Substitutions in an antibody Fv modelled against a prepilin-type processing-associated H-X9-DG protein

The surface covered by the antibody Fv combined an extended stretch near the target's amino terminus with a largely hydrophobic patch of strands and adjoining loops and helices. The target was a prepilin-type processing-associated H-X9-DG protein from Nitrobacteraceae, or possibly one domain of it. All structures and outcomes came from prediction, and none was measured in an assay.

Target sequence: MSALMTKPVAAPTAIAVSEHLDRLELTMEGQRLELSAGRLRAACKCAHCLRARIDGVFPAQFDGIAITTVAPIGGYAVNIGFSDGHVRGIYPWAYLLQLSAA

Starting Fv: VH: QVQLVESGGGVVRPGRSLRLSCAASGFTSDEYVDNWVRQAPGKGLEWVAYIIPGFGITYYRDSVKGRFTISRDDSKNTLYLQMNSLRTEDTAVYYCARGEFDFDGTRVDNNGMDVWGLGTTVTVSS VL: DIVMTQSPLSLSVTPGEPASISCRSSQSLGNQFISAFLDWYLQKPGHSPQLLIYLGSKRASGVPDRFSGSGSGTEYTLKISRVEAEDVGVYYCMQNMEPLPTFGQGTKLEIK

Predicted starting complex, target first:
């Protein structure tokens, strides 16, 4: 198997929030990617969201949600905040690629 | 009183294995990245591996890839480094280090490796 | 791998005087959202490393304001406005951008 499947994922060369705040737009590993705010919010793996899933109270979908903040964390992740007040979301670059391929 | 404590170092011959442990205590942060960093005698710091818990994401420096495995046991709050096929160039003090992600009331804040252990010594010699 | 090159490798400073340590990367460490994916660490004699500066210029908790980091692209600087005896040790820069984290070779700071 090629080294590309185990290769670390570089930081995006471009990252922006769409005009209506409903999508994250990225250029990663030379590829242009989009991820909806709803999908990003539903994919949050912070300790609070993990607990909500364990407790059976995590929403199946997030309608009308917008991205309110985007801030880097080291060279390997981004913190994303949402219009529902959730600001604990951490998204490693490898995780963003995973989400975009699904 | 956050603390990281390494153990499992020793003197071994080339080709053998060791497992290093790093016990964490006193942390209140739920989000972090755990690292192994090593320092050969009289030399500089060299990053070895990191793990981002909860994502199944691990990365290794090229010279240890395929020989070393970083892992966590969250029930014991313990980080591991399984070192197989050890070579003389793996001789070093091994530190565990944690990069905490802190919530500051409005966002998750970004820290470098802000907590380090005291290190455990691995000597690989024939 | 991104090669991190520190200069000088050794520095001898009179107490109370400023010190400056350079770190050059083989490729840019920033993008349009962050000017630096770069940390500075100090290892005092007989001790584990400690974080001083992250993201090029942000001071870690408990680090005195006489320490400052600056730079962008491929060139970064750690400055100590007034060196004190407790600042003795080896200073390392580290990048945590593509491909994987790498340290500079270290700068030993001594008191004259």
């Amino acid at each position: 198997m090629s080294a590309l499947m185990t290769k670390p994922v570089a930081a995006p060369t471009a990252i922006a929030v769409s005009e209506h705040l409903d999508r994250l737009e990225l250029t990663m590993e030379g590829q242009r990617l989009e991820l909806s705010a709803g999908r990003l919010r539903a994919a949050c793996k912070c300790a609070h969201c993990l607990r909500a899933r364990i407790d059976g109270v995590f929403p199946a979908q997030f309608d009308g949600i917008a991205i309110t903040t985007v801030a880097p964390i080291g060279g390997y992740a981004v913190n994303i905040g949402f219009s529902d007040g959730h600001v604990r979301g951490i998204y490693p670059w490898a995780y963003l690629l995973q989400l975009s391929a699904a | 009183q956050v603390q990281l404590v390494e153990s499992g170092g020793g003197v071994v011959r080339p080709g053998r294995s060791l497992r290093l442990s790093c016990a964490a205590s006193g942390f209140t942060s739920d989000e972090y990245v755990d690292n192994w960093v090593r320092q050969a005698p009289g030399k500089g710091l060299e990053w070895v591996a990191y793990i981002i818990p909860g994502f199944g994401i691990t990365y290794y420096r090229d010279s240890v890839k395929g020989r070393f495995t970083i892992s966590r046991d969250d029930s014991k709050n313990t980080l591991y480094l399984q070192m197989n096929s050890l070579r003389t160039e793996d001789t070093a003090v091994y530190y565990c280090a944690r990069g905490e992600f802190d919530f500051d009331g409005t966002r998750v804040d970004n820290n470098g490796m802000d907590v380090w252990g005291l290190g455990t010594t691995v000597t690989v010699s024939s | 791998d991104i090669v991190m090159t520190q200069s000088p490798l050794s520095l001898s400073v009179t107490p109370g005087e400023p010190a400056s340590i350079s770190c050059r990367s083989s490729q840019s460490l920033g993008n349009q959202f962050i000017s630096a994916f770069l940390d500075w660490y100090l290892q005092k004699p007989g001790h584990s490393p400690q974080l001083l500066i992250y993201l090029g210029s942000k001071r870690a908790s408990g680090v005195p304001d006489r320490f400052s980091g600056s730079g962008s692209g491929t060139e970064y600087t750690l400055k100590i406005s007034r060196v004190e005896a407790e600042d003795v040790g080896v200073y390392y820069c580290m990048q945590n951008m593509e491909p994987l984290p790498t340290f500079g070779q270290g700068t030993k700071l001594e008191i004259k």

Binder residues are marked HC (heavy chain) or LC (light chain) and numbered sequentially along each chain. Each variant was made from, and compared with, the best design so far, termed the reference, which was initially the starting Fv.

HC Asn110Leu replaced a CDR-H3 residue that lay against target Ile73. Predicted affinity was essentially unchanged. The leucine met target Tyr76 instead, perhaps trading one contact for another of similar value.

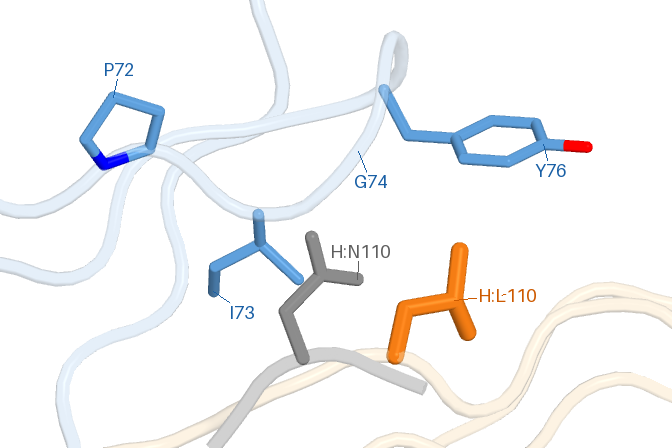
HC Asn110Leu near target Ile73 and Tyr76, with the old side chain gray, the new one orange and target residues blue. Here and below, any dashes link polar atoms that lie close in one sampled model; the description keeps to bonds found in a majority of the models.

In CDR-L3, LC Pro99Leu altered a contact with target Pro8. The calculation favored neither residue. Leucine also reached target Val9, Ala10 and Tyr76, but LC Leu100 lost target Pro8, which may have offset the gain.

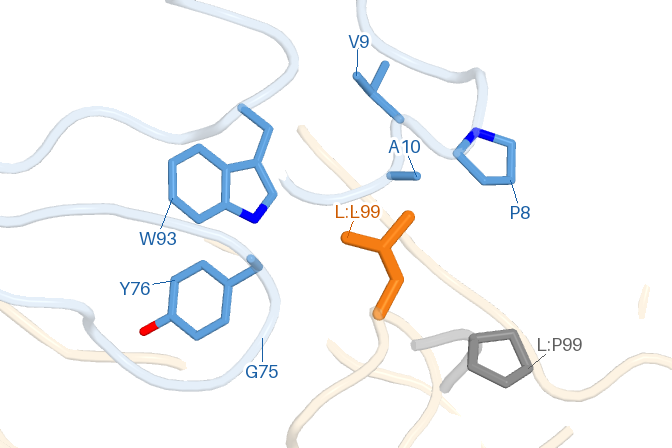
LC Pro99Leu near target Pro8, Val9, Ala10 and Tyr76, with the old binder overlaid on the new pose.

LC Asn31Ser shortened a CDR-L1 residue that hydrogen-bonded to the backbone of target Pro12. The variant was a comparable predicted binder. Serine only grazed target Pro72, suggesting that the bond was dispensable.

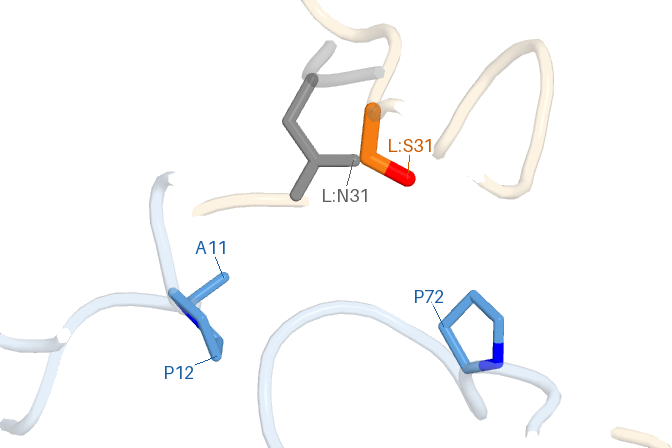
LC Asn31Ser beside target Pro12 and Pro72.

HC Thr106Leu enlarged a CDR-H3 residue in marginal contact with target Val87. Predicted binding held steady. Leucine rested more fully on that valine, and HC Asp30 formed a salt bridge with target Arg88, while LC Asn31 lost its hydrogen bond. These changes apparently brought no net benefit.

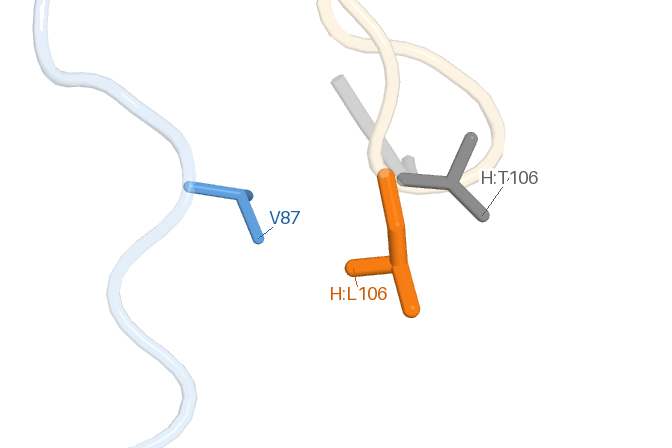
HC Thr106Leu beside target Val87.

HC Phe55Tyr added a hydroxyl to a CDR-H2 ring set against target Lys45, Pro92 and Tyr95. Predicted affinity remained similar. Tyrosine kept those contacts and hydrogen-bonded to the backbone of target Ile90, so the shared ring probably mattered more than the hydroxyl.

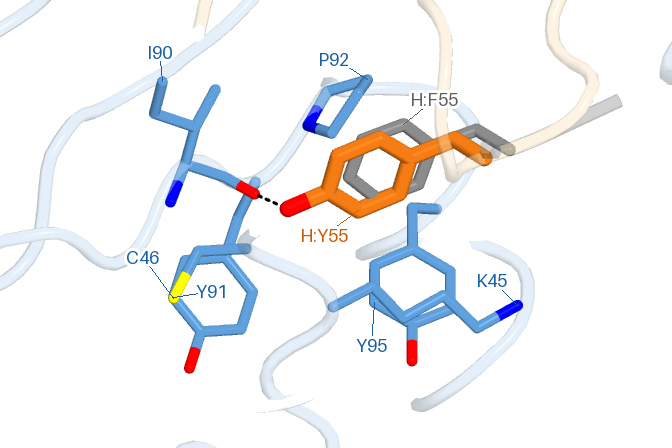
HC Phe55Tyr among target Lys45, Ile90, Pro92 and Tyr95.

HC Glu31Gly removed a CDR-H1 side chain that touched target Cys46 and Ile90, at a position hydrogen-bonded to the backbone of target Ala47. It was predicted neither to improve nor to impair binding. Glycine retained only a faint contact with target Ile90. The HC Asp30 salt bridge to target Arg88 appeared again and may have compensated.

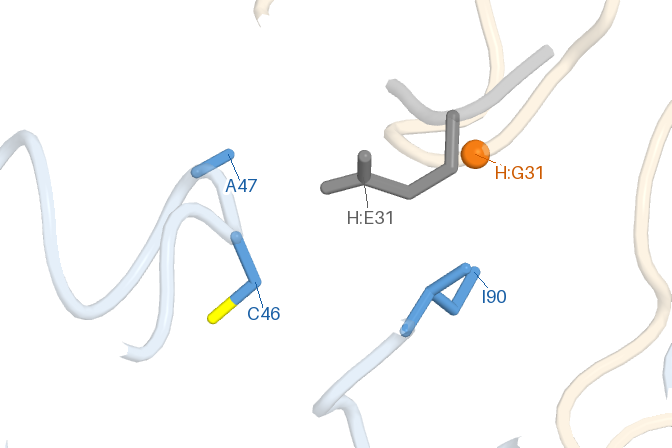
HC Glu31Gly near target Cys46, Ala47 and Ile90.

HC Ile57Leu moved the branch point of a CDR-H2 side chain resting on target Pro92 and Ala94. The calculation showed no clear preference. Leucine kept both partners, consistent with a hydrophobic contact that accepted either shape.

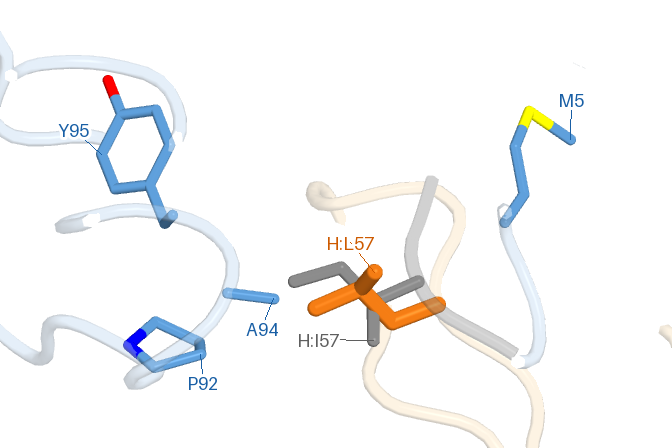
HC Ile57Leu beside target Pro92 and Ala94.

LC Phe33Met replaced a CDR-L1 ring adjoining target Ala14 and Ile15. Little changed in predicted affinity. Methionine contacted target Ile15 and Pro72, so a flexible nonpolar chain seemed an adequate substitute for the ring.

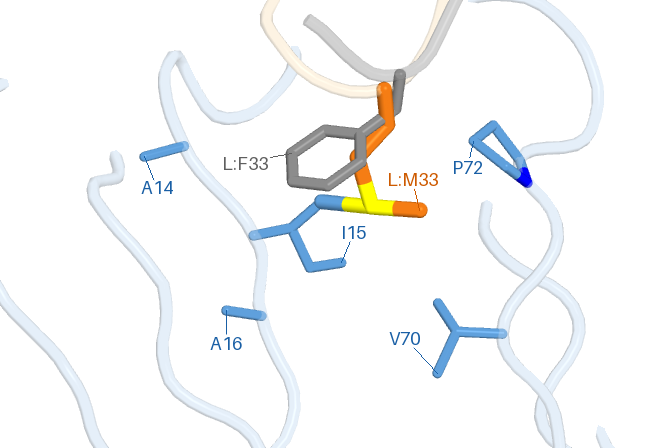
LC Phe33Met near target Ala14, Ile15 and Pro72.

HC Asn110Val revisited the asparagine next to target Ile73. This variant was about as good a predicted binder as the reference. Valine preserved the contact, and as with leucine, added hydrophobicity appeared to offer no advantage.

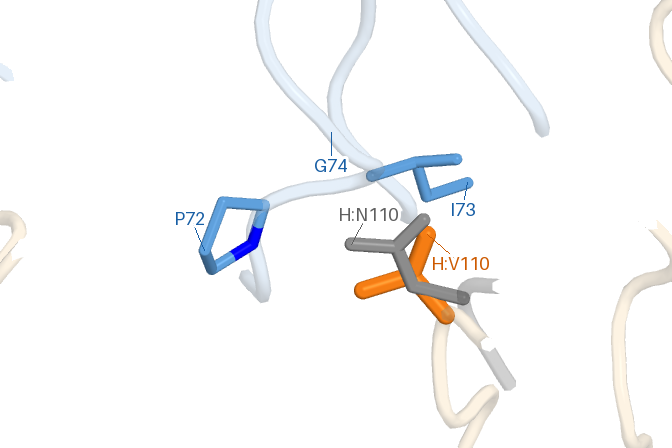
HC Asn110Val beside target Pro72, Ile73 and Gly74.

HC Arg107Val removed a CDR-H3 arginine that brushed target Ala71, Pro72, Asn79 and Val87. Predicted binding was much the same. Valine made no persistent target contact, implying that the arginine contributed little in this reference.

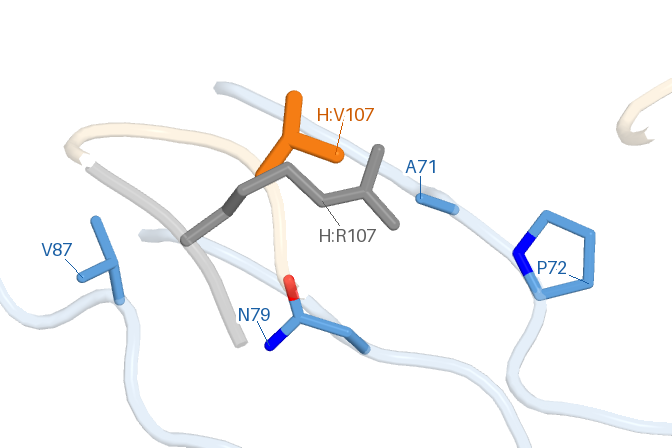
HC Arg107Val with target Ala71, Pro72, Asn79 and Val87.

HC Arg107Ile exchanged the same loosely engaged arginine for a somewhat larger branched residue than valine. The calculation was again indifferent. Isoleucine also failed to settle against the target, which supported the same interpretation.

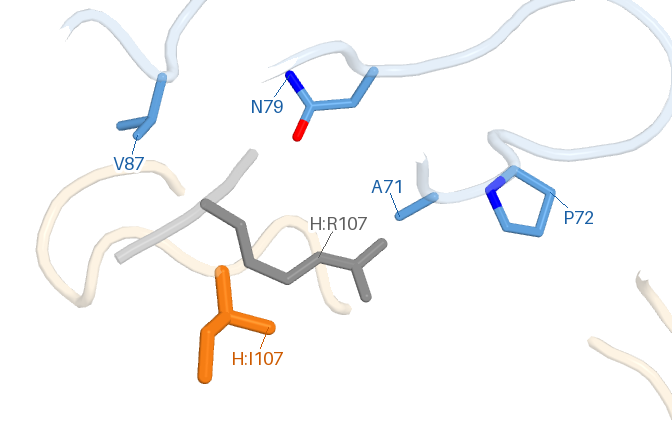
HC Arg107Ile with target Ala71, Pro72, Asn79 and Val87.

HC Phe103Asn put a small amide in place of a CDR-H3 ring lying on target Val87 and Arg88. Predicted affinity stayed level. Asparagine scarcely reached either residue, while HC Asp30 paired with target Arg88. Either the ring contributed little or other contacts made up for it.

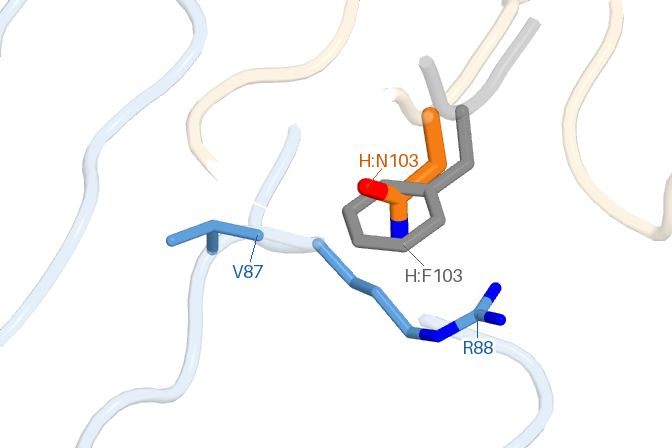
HC Phe103Asn beside target Val87 and Arg88.

LC Phe33Tyr modified the ring next to target Ala14 and Ile15. The result was an equivalent predicted binder. Tyrosine touched target Ile15 and Pro72 and hydrogen-bonded to the Ile15 backbone. Every residue examined here contacted that isoleucine, which may explain their similar standing.

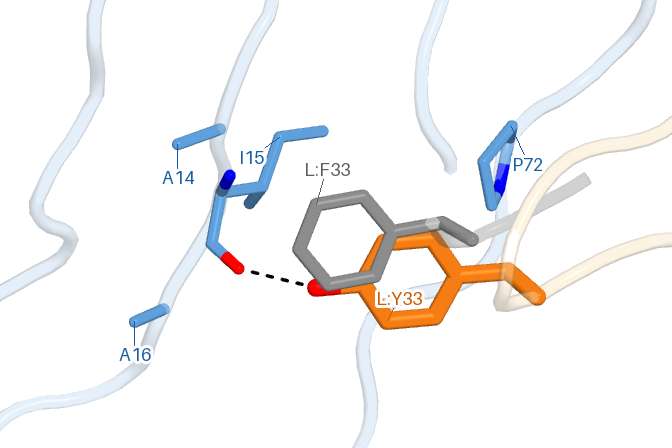
LC Phe33Tyr near target Ala14, Ile15 and Pro72.

HC Arg107Pro introduced a backbone constraint where arginine had skimmed target Ala71, Pro72, Asn79 and Val87. It was neither favored nor disfavored by the calculation. Proline settled on target Ala71, apparently too small a gain to matter. The starting Fv was still the reference.

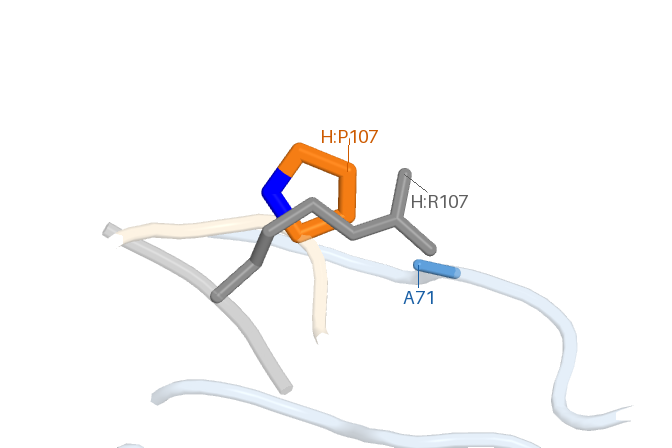
HC Arg107Pro beside target Ala71, with the old binder overlaid on the new pose.

HC Asp109Tyr replaced a CDR-H3 aspartate that had no stable contact with the target. The substitution was predicted to improve binding, and the variant became the reference. Tyrosine had no stable target contact either, so direct interactions did not explain the result. Elsewhere, HC Tyr59 gained a hydrogen bond to the backbone of target Val9, and LC Pro99 reached target Ala10. Removing the charge or adding the ring may have changed how the loops were seated.

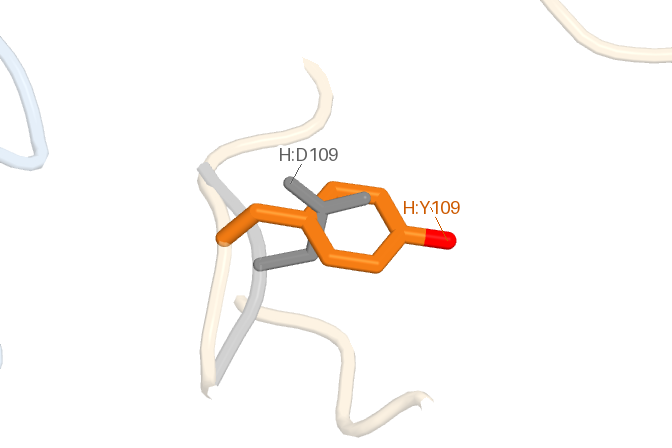
HC Asp109Tyr, with no target residue near enough to be drawn.

LC Pro99Ile changed a proline that now lay along target Pro8, Val9 and Ala10. The variant was a poorer predicted binder and was set aside. Isoleucine kept only target Pro8, and the bond from HC Tyr59 to target Val9 disappeared. HC Asn110 also lost target Ile73, and LC Ile34 lost target Pro72. Since leucine had been tolerated, branching next to the backbone may have fitted poorly here, although the two substitutions were made in different references.

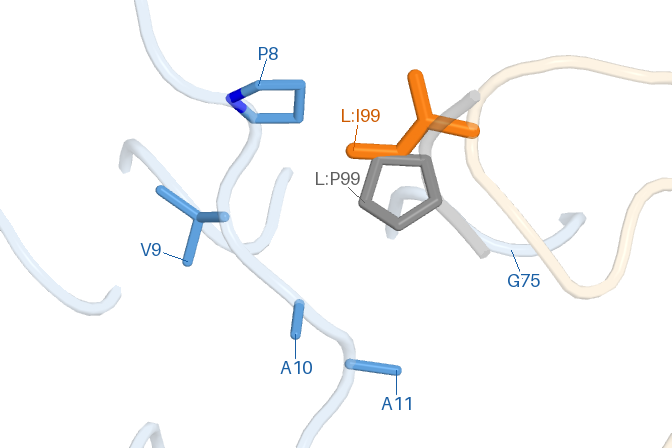
LC Pro99Ile along target Pro8, Val9 and Ala10.

LC Phe37Ser removed a CDR-L1 ring that rested on target Gly74. Predicted affinity was higher, and the substitution was carried forward with HC Tyr109. Serine made only slight contact with that glycine. Meanwhile, the HC Gly54 backbone hydrogen-bonded to target Lys45, HC Arg107 settled on target Ala71 and LC Phe33 reached target Thr13, although HC Asn110 lost target Ile73. A smaller residue opposite the target's Gly74–Gly75 loop may have relieved crowding and let other parts of the Fv approach.

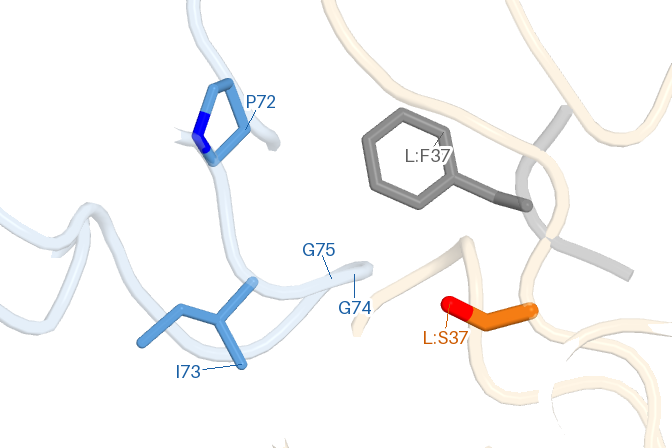
LC Phe37Ser facing target Pro72, Ile73, Gly74 and Gly75.

HC Gly99Glu added a side chain at the base of CDR-H3, where glycine had made no lasting target contact. The variant was favored by the calculation and replaced the reference. Glutamate both lay against target Tyr76 and hydrogen-bonded to it. HC Asn110 shifted from that tyrosine to target Ile73 and bonded to the backbone of target Gly74, while LC Ile34 lost target Pro72. The glutamate probably filled unused space, offering methylene groups to the tyrosine ring and an acceptor to its hydroxyl.

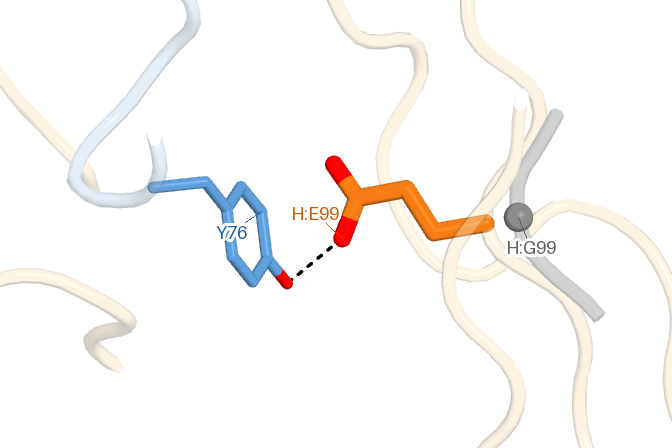
HC Gly99Glu beside target Tyr76.

The highest-ranked design in the series combined HC Asp109Tyr, LC Phe37Ser and HC Gly99Glu. It was a far better predicted binder than the starting Fv, and its interface was modelled with confidence.

Final Fv: VH: QVQLVESGGGVVRPGRSLRLSCAASGFTSDEYVDNWVRQAPGKGLEWVAYIIPGFGITYYRDSVKGRFTISRDDSKNTLYLQMNSLRTEDTAVYYCAREEFDFDGTRVYNNGMDVWGLGTTVTVSS VL: DIVMTQSPLSLSVTPGEPASISCRSSQSLGNQFISASLDWYLQKPGHSPQLLIYLGSKRASGVPDRFSGSGSGTEYTLKISRVEAEDVGVYYCMQNMEPLPTFGQGTKLEIK

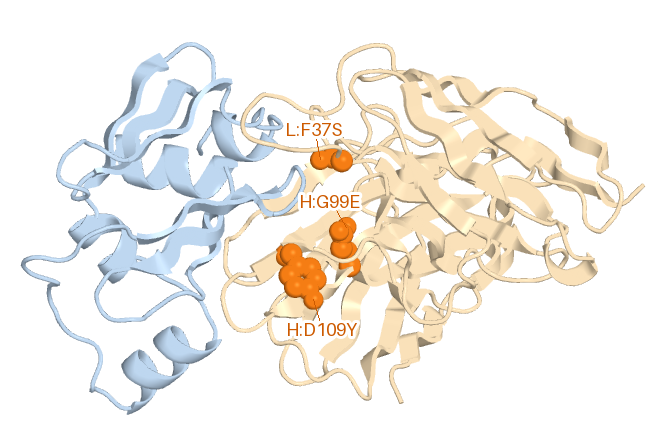
The whole final complex, with the target pale blue, the binder pale orange and side chains that differ from the start as orange spheres.

Overall, the predictions favored a binder that covered the target's hydrophobic strands and gave target Tyr76 polar partners. In the final model, HC Glu99 and LC Asn96 hydrogen-bonded to that tyrosine, with HC Val33, Tyr50 and Phe101 around it. HC Phe101 and Val108 covered target Ile73, HC Val108 also reached target Ile90, and HC Ile52, Phe55 and Ile57 gathered on target Pro92. Most of these positions were never varied, so their importance was inferred from contacts alone. Phenylalanine or tyrosine served at HC 55, and isoleucine or leucine at HC 57.

The calculation preferred glutamate to glycine at HC 99, a small serine at LC 37, and tyrosine to aspartate at HC 109, the last probably acting indirectly. It argued against a bulky ring facing target Gly74 and against isoleucine at LC 99, beside the target's amino-terminal stretch. Nonpolar replacements at HC 106, 107 and 110, and added hydrogen bonds to the target backbone from HC 55 or LC 33, brought no predicted gain in affinity.